The binder covers a stretch of β-strands and short loops on a DUF1971 domain-containing protein from Sphingomonadaceae, together with the protein's N-terminal tail. This surface mixes hydrophobic side chains, charged groups and exposed backbone.

The target sequence is: MTVPIAERGPPLPSGARAYRRIGPFGADAIPAGLLRRHDLKEGAWGLLSVLAGSIRFHWDDETGGARLLKTGDTMLIPPCVPHHLERQGSVTIEIAFCAP

The starting binder is an antibody Fv: VH: EVQLLESGGGLVQPGGSLRLSCAASGFTLSDFHMSWVRQAPGKGLEWVSSITRFLGDTYYADSVKGRFTISRDNSKNTLYLQMNSLRAEDTAVYYCARFRAFNPRSPNELPVWGQGTTVTVSS VL: QAVLTQPASLSASPGASASLTCTLRSGINVDDVSIYWYQQKPGSPPQYLLRYDSDSDKQQGSGVPSRFSGSKDASANAGILLISGLQSEDEADYYCMILYFRGVVFGGGTKLTVL

A model of the two together, with the target as the first chain:
């Protein structure tokens, strides 16, 4: 992707590669675990891309915050930071999981 | 300062092959999504292919999938489009473009177009 | 059905305003996308004009006069390029574009004629 939206660190390490991809998911096909509070294991980063439509992204850590991700946005999800997605309407998303 | 320069266009027979090049200057090509866009004579703009930064995932329009291959050579800061099994409908000016891709909030990621290179597919 | 639809042509007088529309197909909400606008003159590559998502999330291209502006009409599901104070050099083809499924999609273009 271009520059992902980076609201939490650490950043994606130099030389990181995607080791798994999930999706694309339409709104009704998004795995339920993504809609509940969860995190990535240590050493794993996520790149959440919105391919069409929009979806609300929530940080569930101490700082909190939410933002609407629109078509073309990519969110960087660092290891061990709790978060969840909230459906708004029509959306198609894809997630790449990356590690050094 | 930021520039894209296409080359490698020409006249080719149907079924032939051609490789287009796009030399980038003023920025590091692998830090950006890069695209090929074409314009047939008297027609509008048509997206052809993209390659993503760092991970290098490639995407193609349905009209060229399986026949065209986008790639880059980071040591030469150059983007390529390998075009195989060319058809008359591939006749166009081909532009290399850096779109202000998927993070529009970065001020140093303005869209940039090359000057284009012409491909003519004719028997 | 085309993803983005633009009228093929539009005419307006010098000094007047022109409103160029870019209508998204049913199933794509204009509020979910940034609309990019490009100007192209004969024999030249397209040039970036501006991007509009909202009044708080927009970008003017380098050197593009402020008389070029973007907006959205949610009821028509369309992006709008407004050109005020039309000048003869504004005669050109205008394309809208959106990011779509890891690529981009262009409208068919509008040929703007300034008397």
């Amino acid at each position: 992707m271009t520059v992902p939206i980076a609201e939490r660190g650490p950043p994606l390490p130099s030389g990181a590669r995607a080791y798994r991809r999930i999706g694309p998911f339409g709104a009704d096909a998004i795995p339920a675990g993504l809609l509940r509070r969860h995190d990535l294991k240590e050493g794993a980063w996520g790149l959440l891309s919105v391919l069409a439509g929009s979806i609300r992204f929530h940080w569930d850590d101490e700082t909190g915050g939410a933002r609407l991700l629109k078509t073309g946005d990519t969110m960087l999800i660092p290891p061990c930071v709790p978060h969840h997605l909230e459906r708004q309407g029509s959306v198609t998303i894809e997630i790449a999981f990356c590690a050094p | 300062e930021v520039q894209l320069l296409e080359s490698g266009g020409g006249l080719v027979q149907p079924g032939g092959s051609l490789r287009l090049s796009c030399a980038a200057s003023g920025f590091t090509l692998s830090d950006f999504h890069m695209s090929w866009v074409r314009q047939a004579p008297g027609k509008g703009l048509e997206w052809v292919s993209s390659i993503t930064r760092f991970l290098g995932d490639t995407y193609y329009a349905d009209s060229v999938k399986g026949r065209f291959t986008i790639s880059r050579d980071n040591s030469k800061n150059t983007l390529y489009l390998q075009m195989n099994s060319l058809r008359a409908e591939d006749t166009a000016v081909y532009y290399c473009a850096r779109f202000r891709a998927f993070n529009p909030r970065s001020p140093n990621e303005l869209p940039v177009w090359g000057q284009g290179t012409t491909v003519t597919v004719s028997s | 059905q085309a993803v983005l639809t633009q009228p093929a042509s539009l005419s307006a007088s010098p000094g007047a305003s022109a409103s160029l529309t870019c209508t998204l197909r049913s199933g794509i909400n204009v509020d979910d996308v940034s609309i990019y606008w490009y100007q192209q003159k004969p024999g030249s590559p397209p040039q970036y004009l501006l991007r509009y998502d909202s009044d708080s999330d927009k970008q003017q291209g380098s050197g593009v006069p402020s008389r070029f502006s973007g907006s959205k009409d949610a009821s028509a599901n369309a992006g709008i390029l407004l050109i005020s104070g039309l000048q003869s050099e504004d005669e050109a083809d205008y394309y809208c574009m959106i990011l779509y499924f890891r690529g981009v999609v262009f409208g068919g273009g509008t040929k703007l004629t300034v008397l």

All structures and outcomes here are computed predictions, and real binding may differ. Binder residues carry H: or L: for the heavy or light chain and are numbered sequentially along each; target residues have no prefix. Each variant is compared with the baseline, the best design so far.

## The CDR3 phenylalanines

H:Phe102 touches Thr2, while L:Phe101 rests against Leu51, Ala52 and Thr92. What does H:Phe102Ile/L:Phe101His do? It is expected to reduce affinity sharply, and no reliable binding arrangement emerges. Lost hydrophobic packing may be responsible, at either site or both.

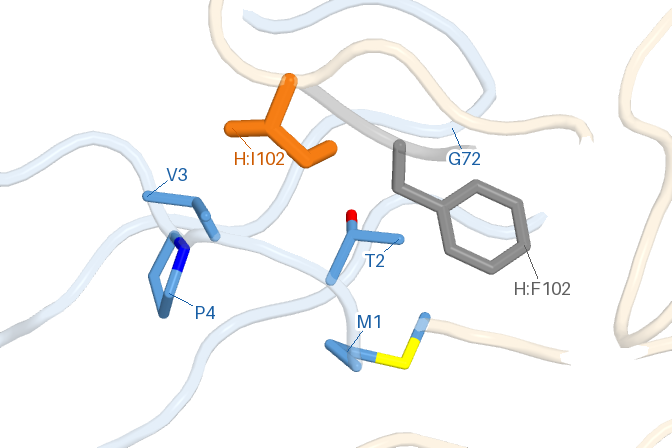
H:Phe102Ile is overlaid on the baseline pose near Thr2 and Val3, with the old side chain gray, the new one orange and target residues blue. Dashes in these pictures mark polar contacts in a single prediction; the text counts only contacts that most of the models share.

## Arginine in CDR-H2

H:Leu55 grazes Ala18, Arg21, Leu47 and Cys98. How does H:Leu55Arg fare? A large reduction in affinity is expected, and the binder cannot be placed with confidence. A positive charge probably suits neither the hydrophobic patch nor the neighbouring Arg21.

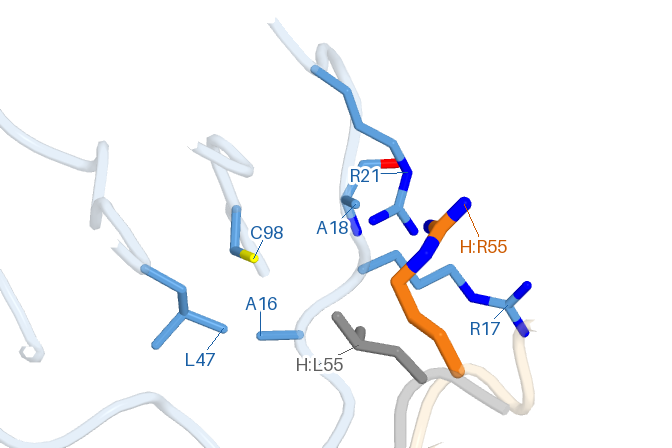
H:Leu55Arg is overlaid on the baseline pose beside Ala18, Arg21, Leu47 and Cys98.

## An acid and a hydroxyl

H:His33 contacts Met1 and hydrogen-bonds to the Thr2 backbone, while L:Phe101 pairs backbone to backbone with Leu51. What follows from H:His33Asp/L:Phe101Tyr? The pair is expected to enhance affinity and becomes the baseline. H:Asp33 touches Met1, and L:Tyr101 keeps the backbone bond and its contact with Leu51 and Ala52. These contacts do not explain the gain.

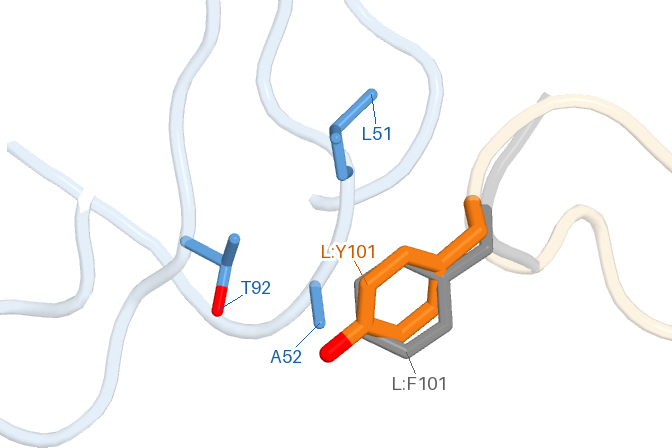
L:Phe101Tyr is shown with Leu51, Ala52 and Thr92.

## Along the light chain

L:Asp32 lies against Gly53 and hydrogen-bonds to Ser54 and the Thr71 backbone, and L:Tyr101 covers Leu51 and Ala52. What about L:Asp32Glu/L:Tyr101Leu? This variant is expected to reduce affinity greatly, leaving no trustworthy model of the complex. The longer acid may overshoot Ser54, or leucine may be a poor substitute for a flat ring.

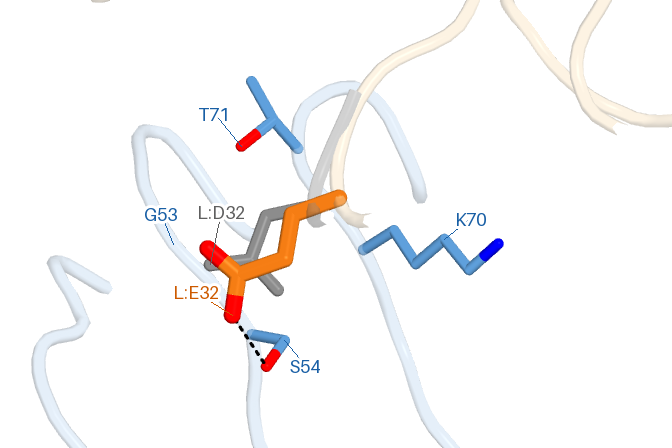
L:Asp32Glu is shown with Gly53, Ser54 and Thr71.

## Reversing a charge

H:Arg53 now only brushes Val3. Does H:Arg53Asp matter? It is expected to reduce affinity and is dropped. The aspartate makes just a glancing contact with Thr2, so the contacts offer little explanation.

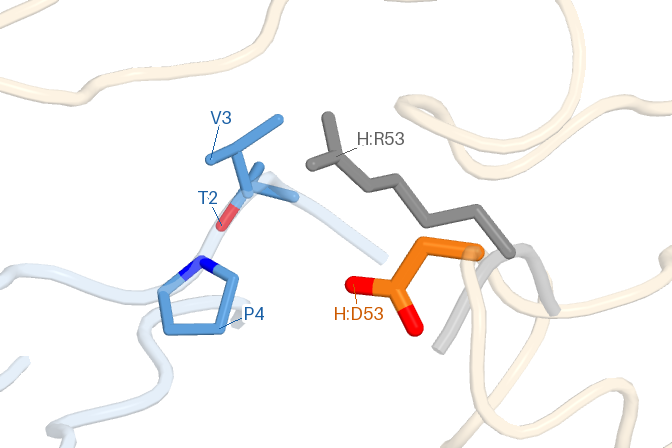
H:Arg53Asp appears beside Thr2, Val3 and Pro4.

## A ring near Gly72

L:Leu99 sits against Gly72. What happens with L:Leu99Phe? Enhanced affinity is expected, and the substitution is carried forward. The ring only skims Thr71 and Gly72, but H:Leu55 now settles against Arg17, Leu47 and Cys98. The benefit may therefore come from a shift in how the whole Fv sits.

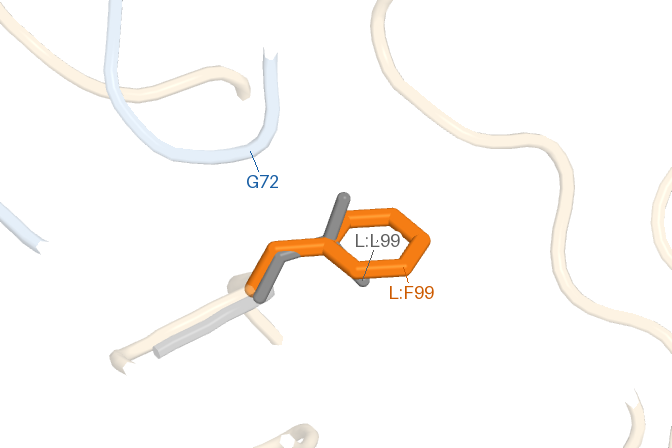
L:Leu99Phe is shown next to Gly72.

## Moving the CDR-H3 arginines

H:Arg100 and H:Phe102 have no steady partner in this baseline, H:Arg105 lies near the like-charged Arg67, and L:Val33 touches Thr71. Where does H:Arg100Val/H:Phe102Arg/H:Arg105Leu/L:Val33His lead? It is expected to enhance affinity, and all four substitutions join the baseline.

H:Arg102 forms a salt bridge with Asp73, lies along Lys70 and hydrogen-bonds to the Leu68 backbone. H:Leu105 meets Ile5 and Glu7, and H:Asn103 gains a bond to the Val3 backbone. L:His33 still touches Thr71, while H:Val100 has no partner. Moving positive charge away from Arg67 and toward Asp73 plausibly helps, though no substitution is tested alone.

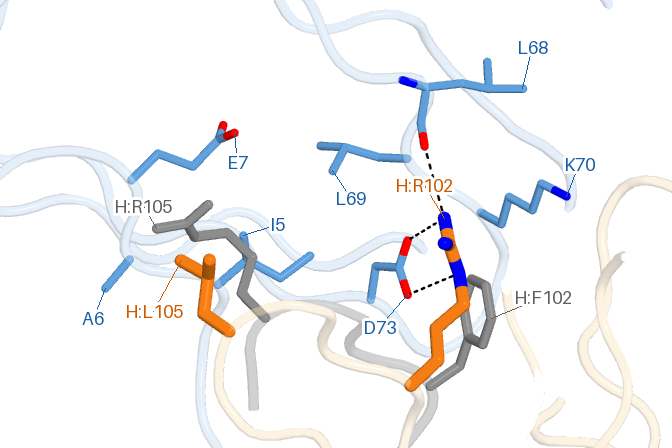
H:Phe102Arg/H:Arg105Leu is shown with Ile5, Glu7, Leu68, Lys70 and Asp73.

## Charges in both CDR3 loops

H:Arg102 pairs with Asp73 and L:Arg102 with Glu94; H:Pro104 contacts Ile5 and Arg67, and H:Val100 has no steady contact. What comes of H:Val100Ala/H:Arg102Glu/H:Pro104Leu/L:Arg102Leu? Affinity is expected to be much reduced, and the binding mode becomes uncertain. Removing these salt bridges and facing Asp73 with an acid are likely contributors.

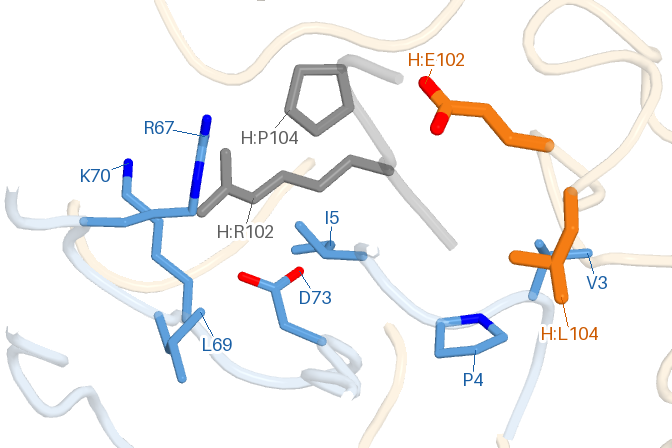
H:Arg102Glu/H:Pro104Leu is overlaid on the baseline pose near Ile5, Arg67 and Asp73.

## The asparagine by the tail

H:Asn103 hydrogen-bonds to the backbone of Val3 and Pro4 and touches Ile5, whereas H:Phe99 has no lasting target contact. How does H:Phe99Thr/H:Asn103Leu compare? It is expected to reduce affinity. Leucine still reaches Ile5, but its side chain cannot hydrogen-bond, and H:Pro104 and H:Leu105 lose their tail contacts. A looser hold on the tail may contribute in this combination.

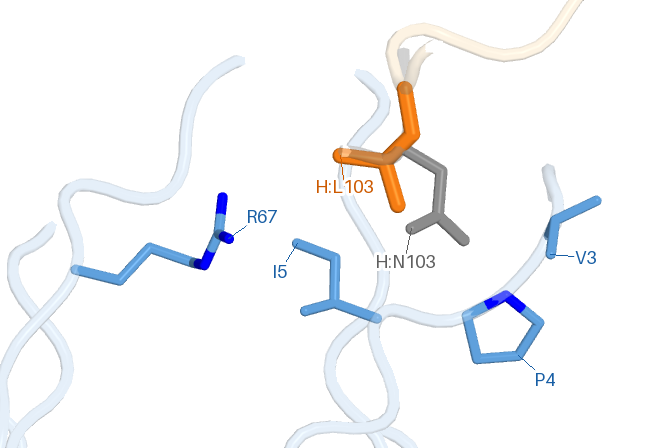
H:Asn103Leu appears with Val3, Pro4 and Ile5.

## Aspartate and phenylalanine in CDR-H3

With H:Arg102 engaging Asp73 and H:Leu105 against Ile5 and Glu7, what does H:Arg102Asp/H:Leu105Phe bring? The expected result is a steep reduction in affinity, without a dependable pose. Repulsion from Asp73 is a reasonable suspect, although the bulkier ring could also interfere.

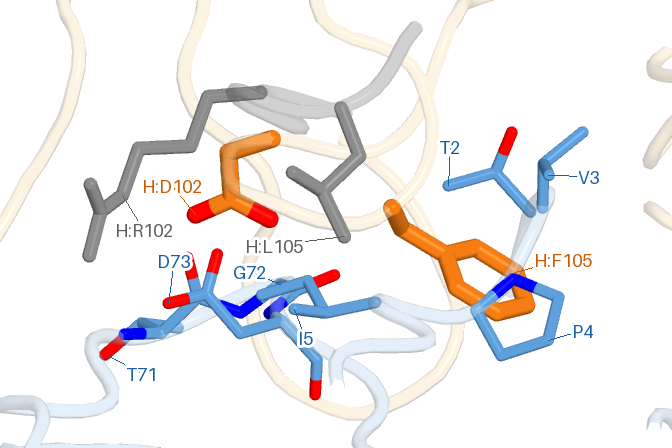
H:Arg102Asp/H:Leu105Phe is overlaid on the baseline pose near Ile5 and Asp73.

## A phenylalanine and a proline

H:Phe54 leans on Leu12, and H:Pro107 has no regular partner. What is the effect of H:Phe54Leu/H:Pro107Gln? Expected affinity is about the same, so the baseline stays. H:Leu54 reaches Pro4, Leu12 and Leu47, but H:Arg102 loses its bond to Leu68 and L:Phe99 its contact with Gly72. Gains and losses may cancel.

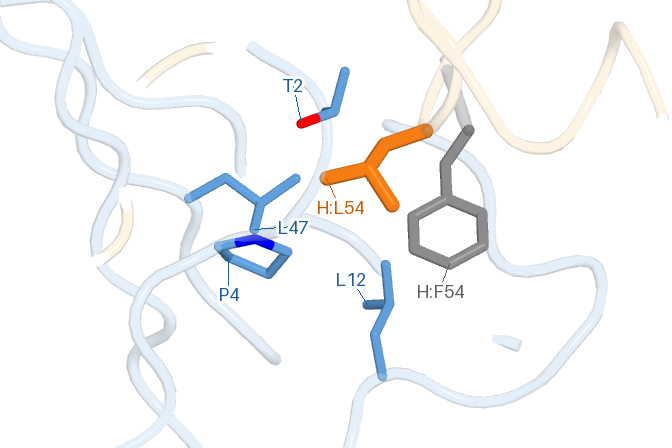
H:Phe54Leu is shown among Pro4, Leu12 and Leu47.

## Across three loops

H:Ala101 touches Thr2, H:Asn103 bonds to the tail, the L:Asp31 backbone bonds to Lys70, and L:Gly103 lacks a steady partner. What about H:Ala101Val/H:Asn103Leu/L:Asp31Gly/L:Gly103Ala? Little change in affinity is expected, and the variant is not kept.

Valine retains Thr2, and glycine retains the Lys70 bond, which needs no side chain. Tail contacts are again lost, but H:Leu103 touches Arg67 as well as Ile5, and L:Tyr100 meets Ala52, perhaps compensating.

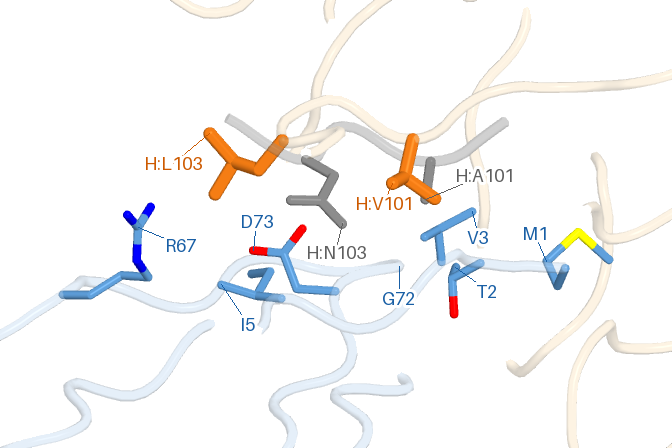
H:Ala101Val/H:Asn103Leu appears with Thr2, Ile5 and Arg67.

## One tyrosine out, another in

H:Tyr59 lightly touches Glu94, while H:Arg102 engages Leu68, Lys70 and Asp73. How does H:Tyr59Gly/H:Arg102Tyr turn out? It is expected to reduce affinity severely, and no convincing complex is predicted. Tyrosine cannot replace the salt bridge, and glycine may also loosen CDR-H2.

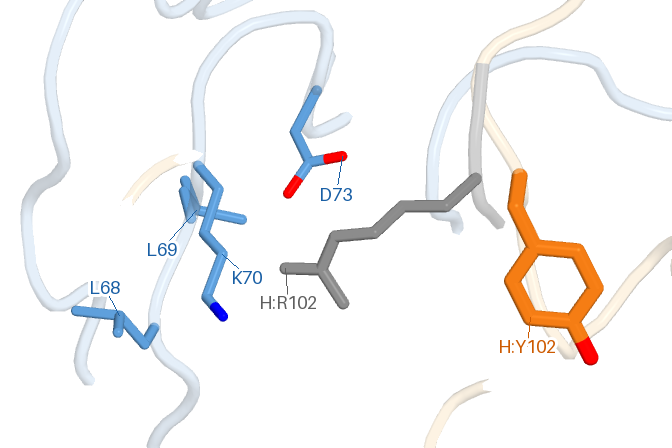
H:Arg102Tyr is shown with Leu68, Lys70 and Asp73.

## A tyrosine on each chain

H:Asp31 grazes Val3, and L:Phe99 rests on Gly72. Does H:Asp31Tyr/L:Phe99Tyr shift the balance? Affinity is expected to hold roughly level, and the baseline stands. H:Tyr31 reaches Met1 and L:Tyr99 stays on Gly72, suggesting that either aromatic ring fits there.

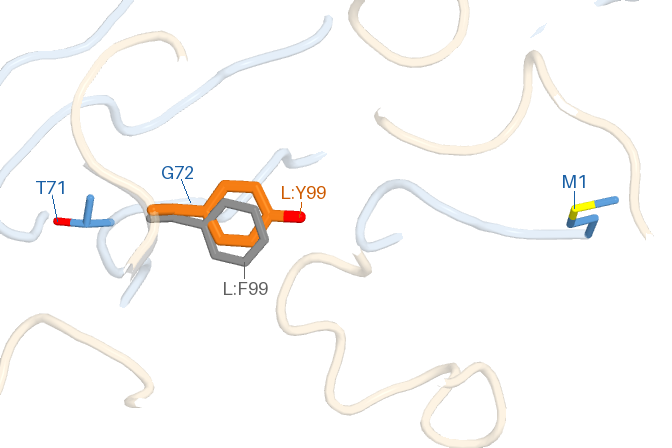
L:Phe99Tyr appears beside Thr71 and Gly72.

## The base of CDR-H3

H:Phe99 has no steady partner on the target, so what does H:Phe99Thr do alone? It is expected to leave affinity essentially unchanged and is not adopted. Threonine finds no partner either. This points to H:Asn103Leu, alone or in combination, as the source of the earlier pair's loss.

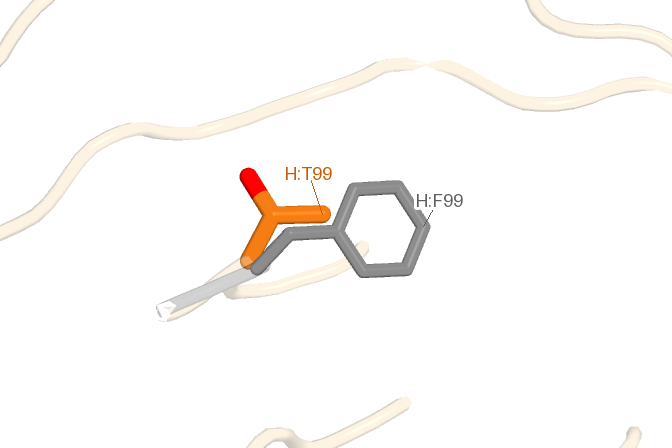
H:Phe99Thr is shown with no target residue close enough to draw.

## Glycine in CDR-H3

H:Ser106 just reaches Val3. What if it is trimmed by H:Ser106Gly? No appreciable change in affinity is expected, and serine stays. Glycine makes no steady contact, and the bond from H:Arg102 to Leu68 and the contact of L:Phe99 with Gly72 disappear again, suggesting that neither is decisive.

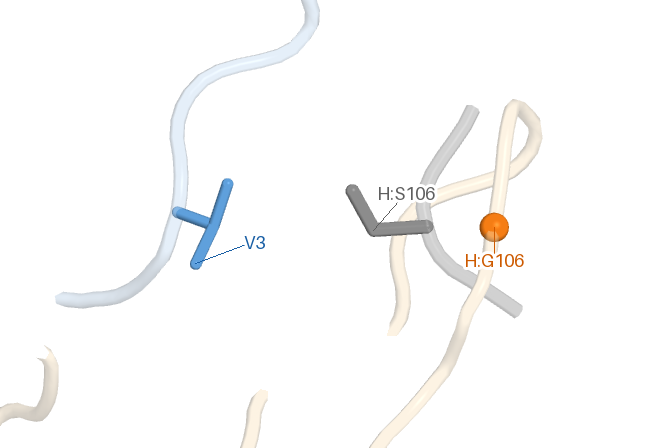
H:Ser106Gly is shown near Val3.

## Tyrosine and arginine in CDR-H3

H:Arg102 bridges to Asp73, and H:Leu105 lies against Ile5 and Glu7. What results from H:Arg102Tyr/H:Leu105Arg? Strongly reduced affinity is expected. H:Tyr102 finds no stable partner, H:Arg105 touches Ala6 and bonds to its backbone, and H:Asn103 slips off Ile5. The new bond apparently cannot repay the lost salt bridge and packing.

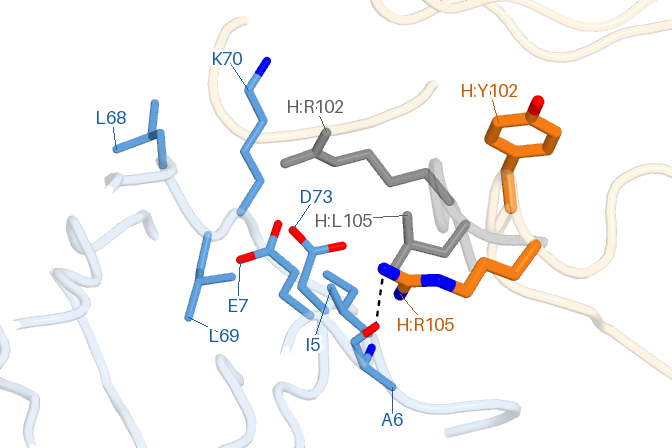
H:Arg102Tyr/H:Leu105Arg appears with Ile5, Ala6, Lys70 and Asp73.

## Leucine for glutamate

H:Glu109 makes no sustained target contact. How does H:Glu109Leu fare? Affinity is expected to remain similar, so the baseline is retained. Leucine brushes Val3 while H:Leu55 loses Cys98, seemingly a minor exchange.

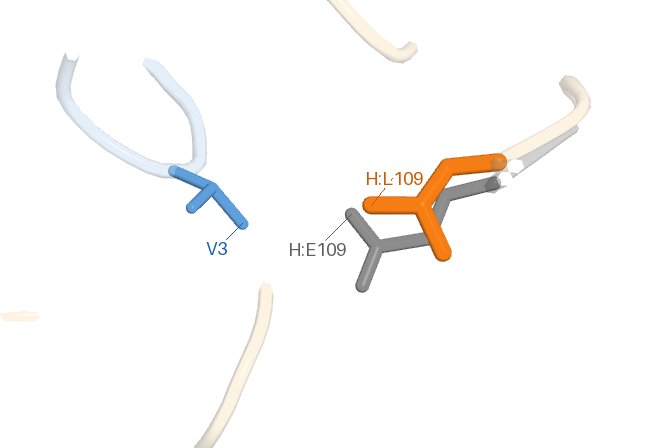
H:Glu109Leu is shown beside Val3.

## What the predictions favor

The best design combines H:His33Asp/H:Arg100Val/H:Phe102Arg/H:Arg105Leu with L:Val33His/L:Leu99Phe/L:Phe101Tyr, which together are expected to enhance affinity greatly over the start.

Its sequence is: VH: EVQLLESGGGLVQPGGSLRLSCAASGFTLSDFDMSWVRQAPGKGLEWVSSITRFLGDTYYADSVKGRFTISRDNSKNTLYLQMNSLRAEDTAVYYCARFVARNPLSPNELPVWGQGTTVTVSS VL: QAVLTQPASLSASPGASASLTCTLRSGINVDDHSIYWYQQKPGSPPQYLLRYDSDSDKQQGSGVPSRFSGSKDASANAGILLISGLQSEDEADYYCMIFYYRGVVFGGGTKLTVL

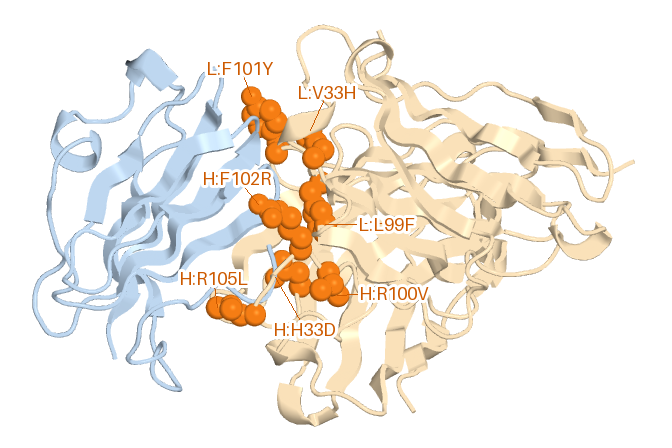
The final complex shows the target in pale blue and the binder in pale orange, with side chains that differ from the start as orange spheres.

On the heavy chain, the predictions favor arginine at H:102, facing Asp73. Every variant replacing it fares far worse, although each also carries other substitutions. They favor H:Leu105 against the tail, supported by H:Pro104 and the hydrogen bonds of H:Asn103, whose replacement is tolerated in one combination. Hydrophobic H:Leu55 suits Ala18, Leu47 and Cys98, while H:Asp57 pairs with Arg21.

On the light chain, the favored design has aromatic rings at L:99 by Gly72 and at L:101 by Leu51, the short L:Asp32 at Ser54, and salt bridges from L:Asp53 to Lys70 and from L:Arg102 to Glu94.

The predictions argue directly against arginine at H:55 and aspartate at H:53. From combined substitutions, and so less certainly, they also disfavor acids or tyrosine at H:102, histidine or leucine at L:101, and a longer acid at L:32.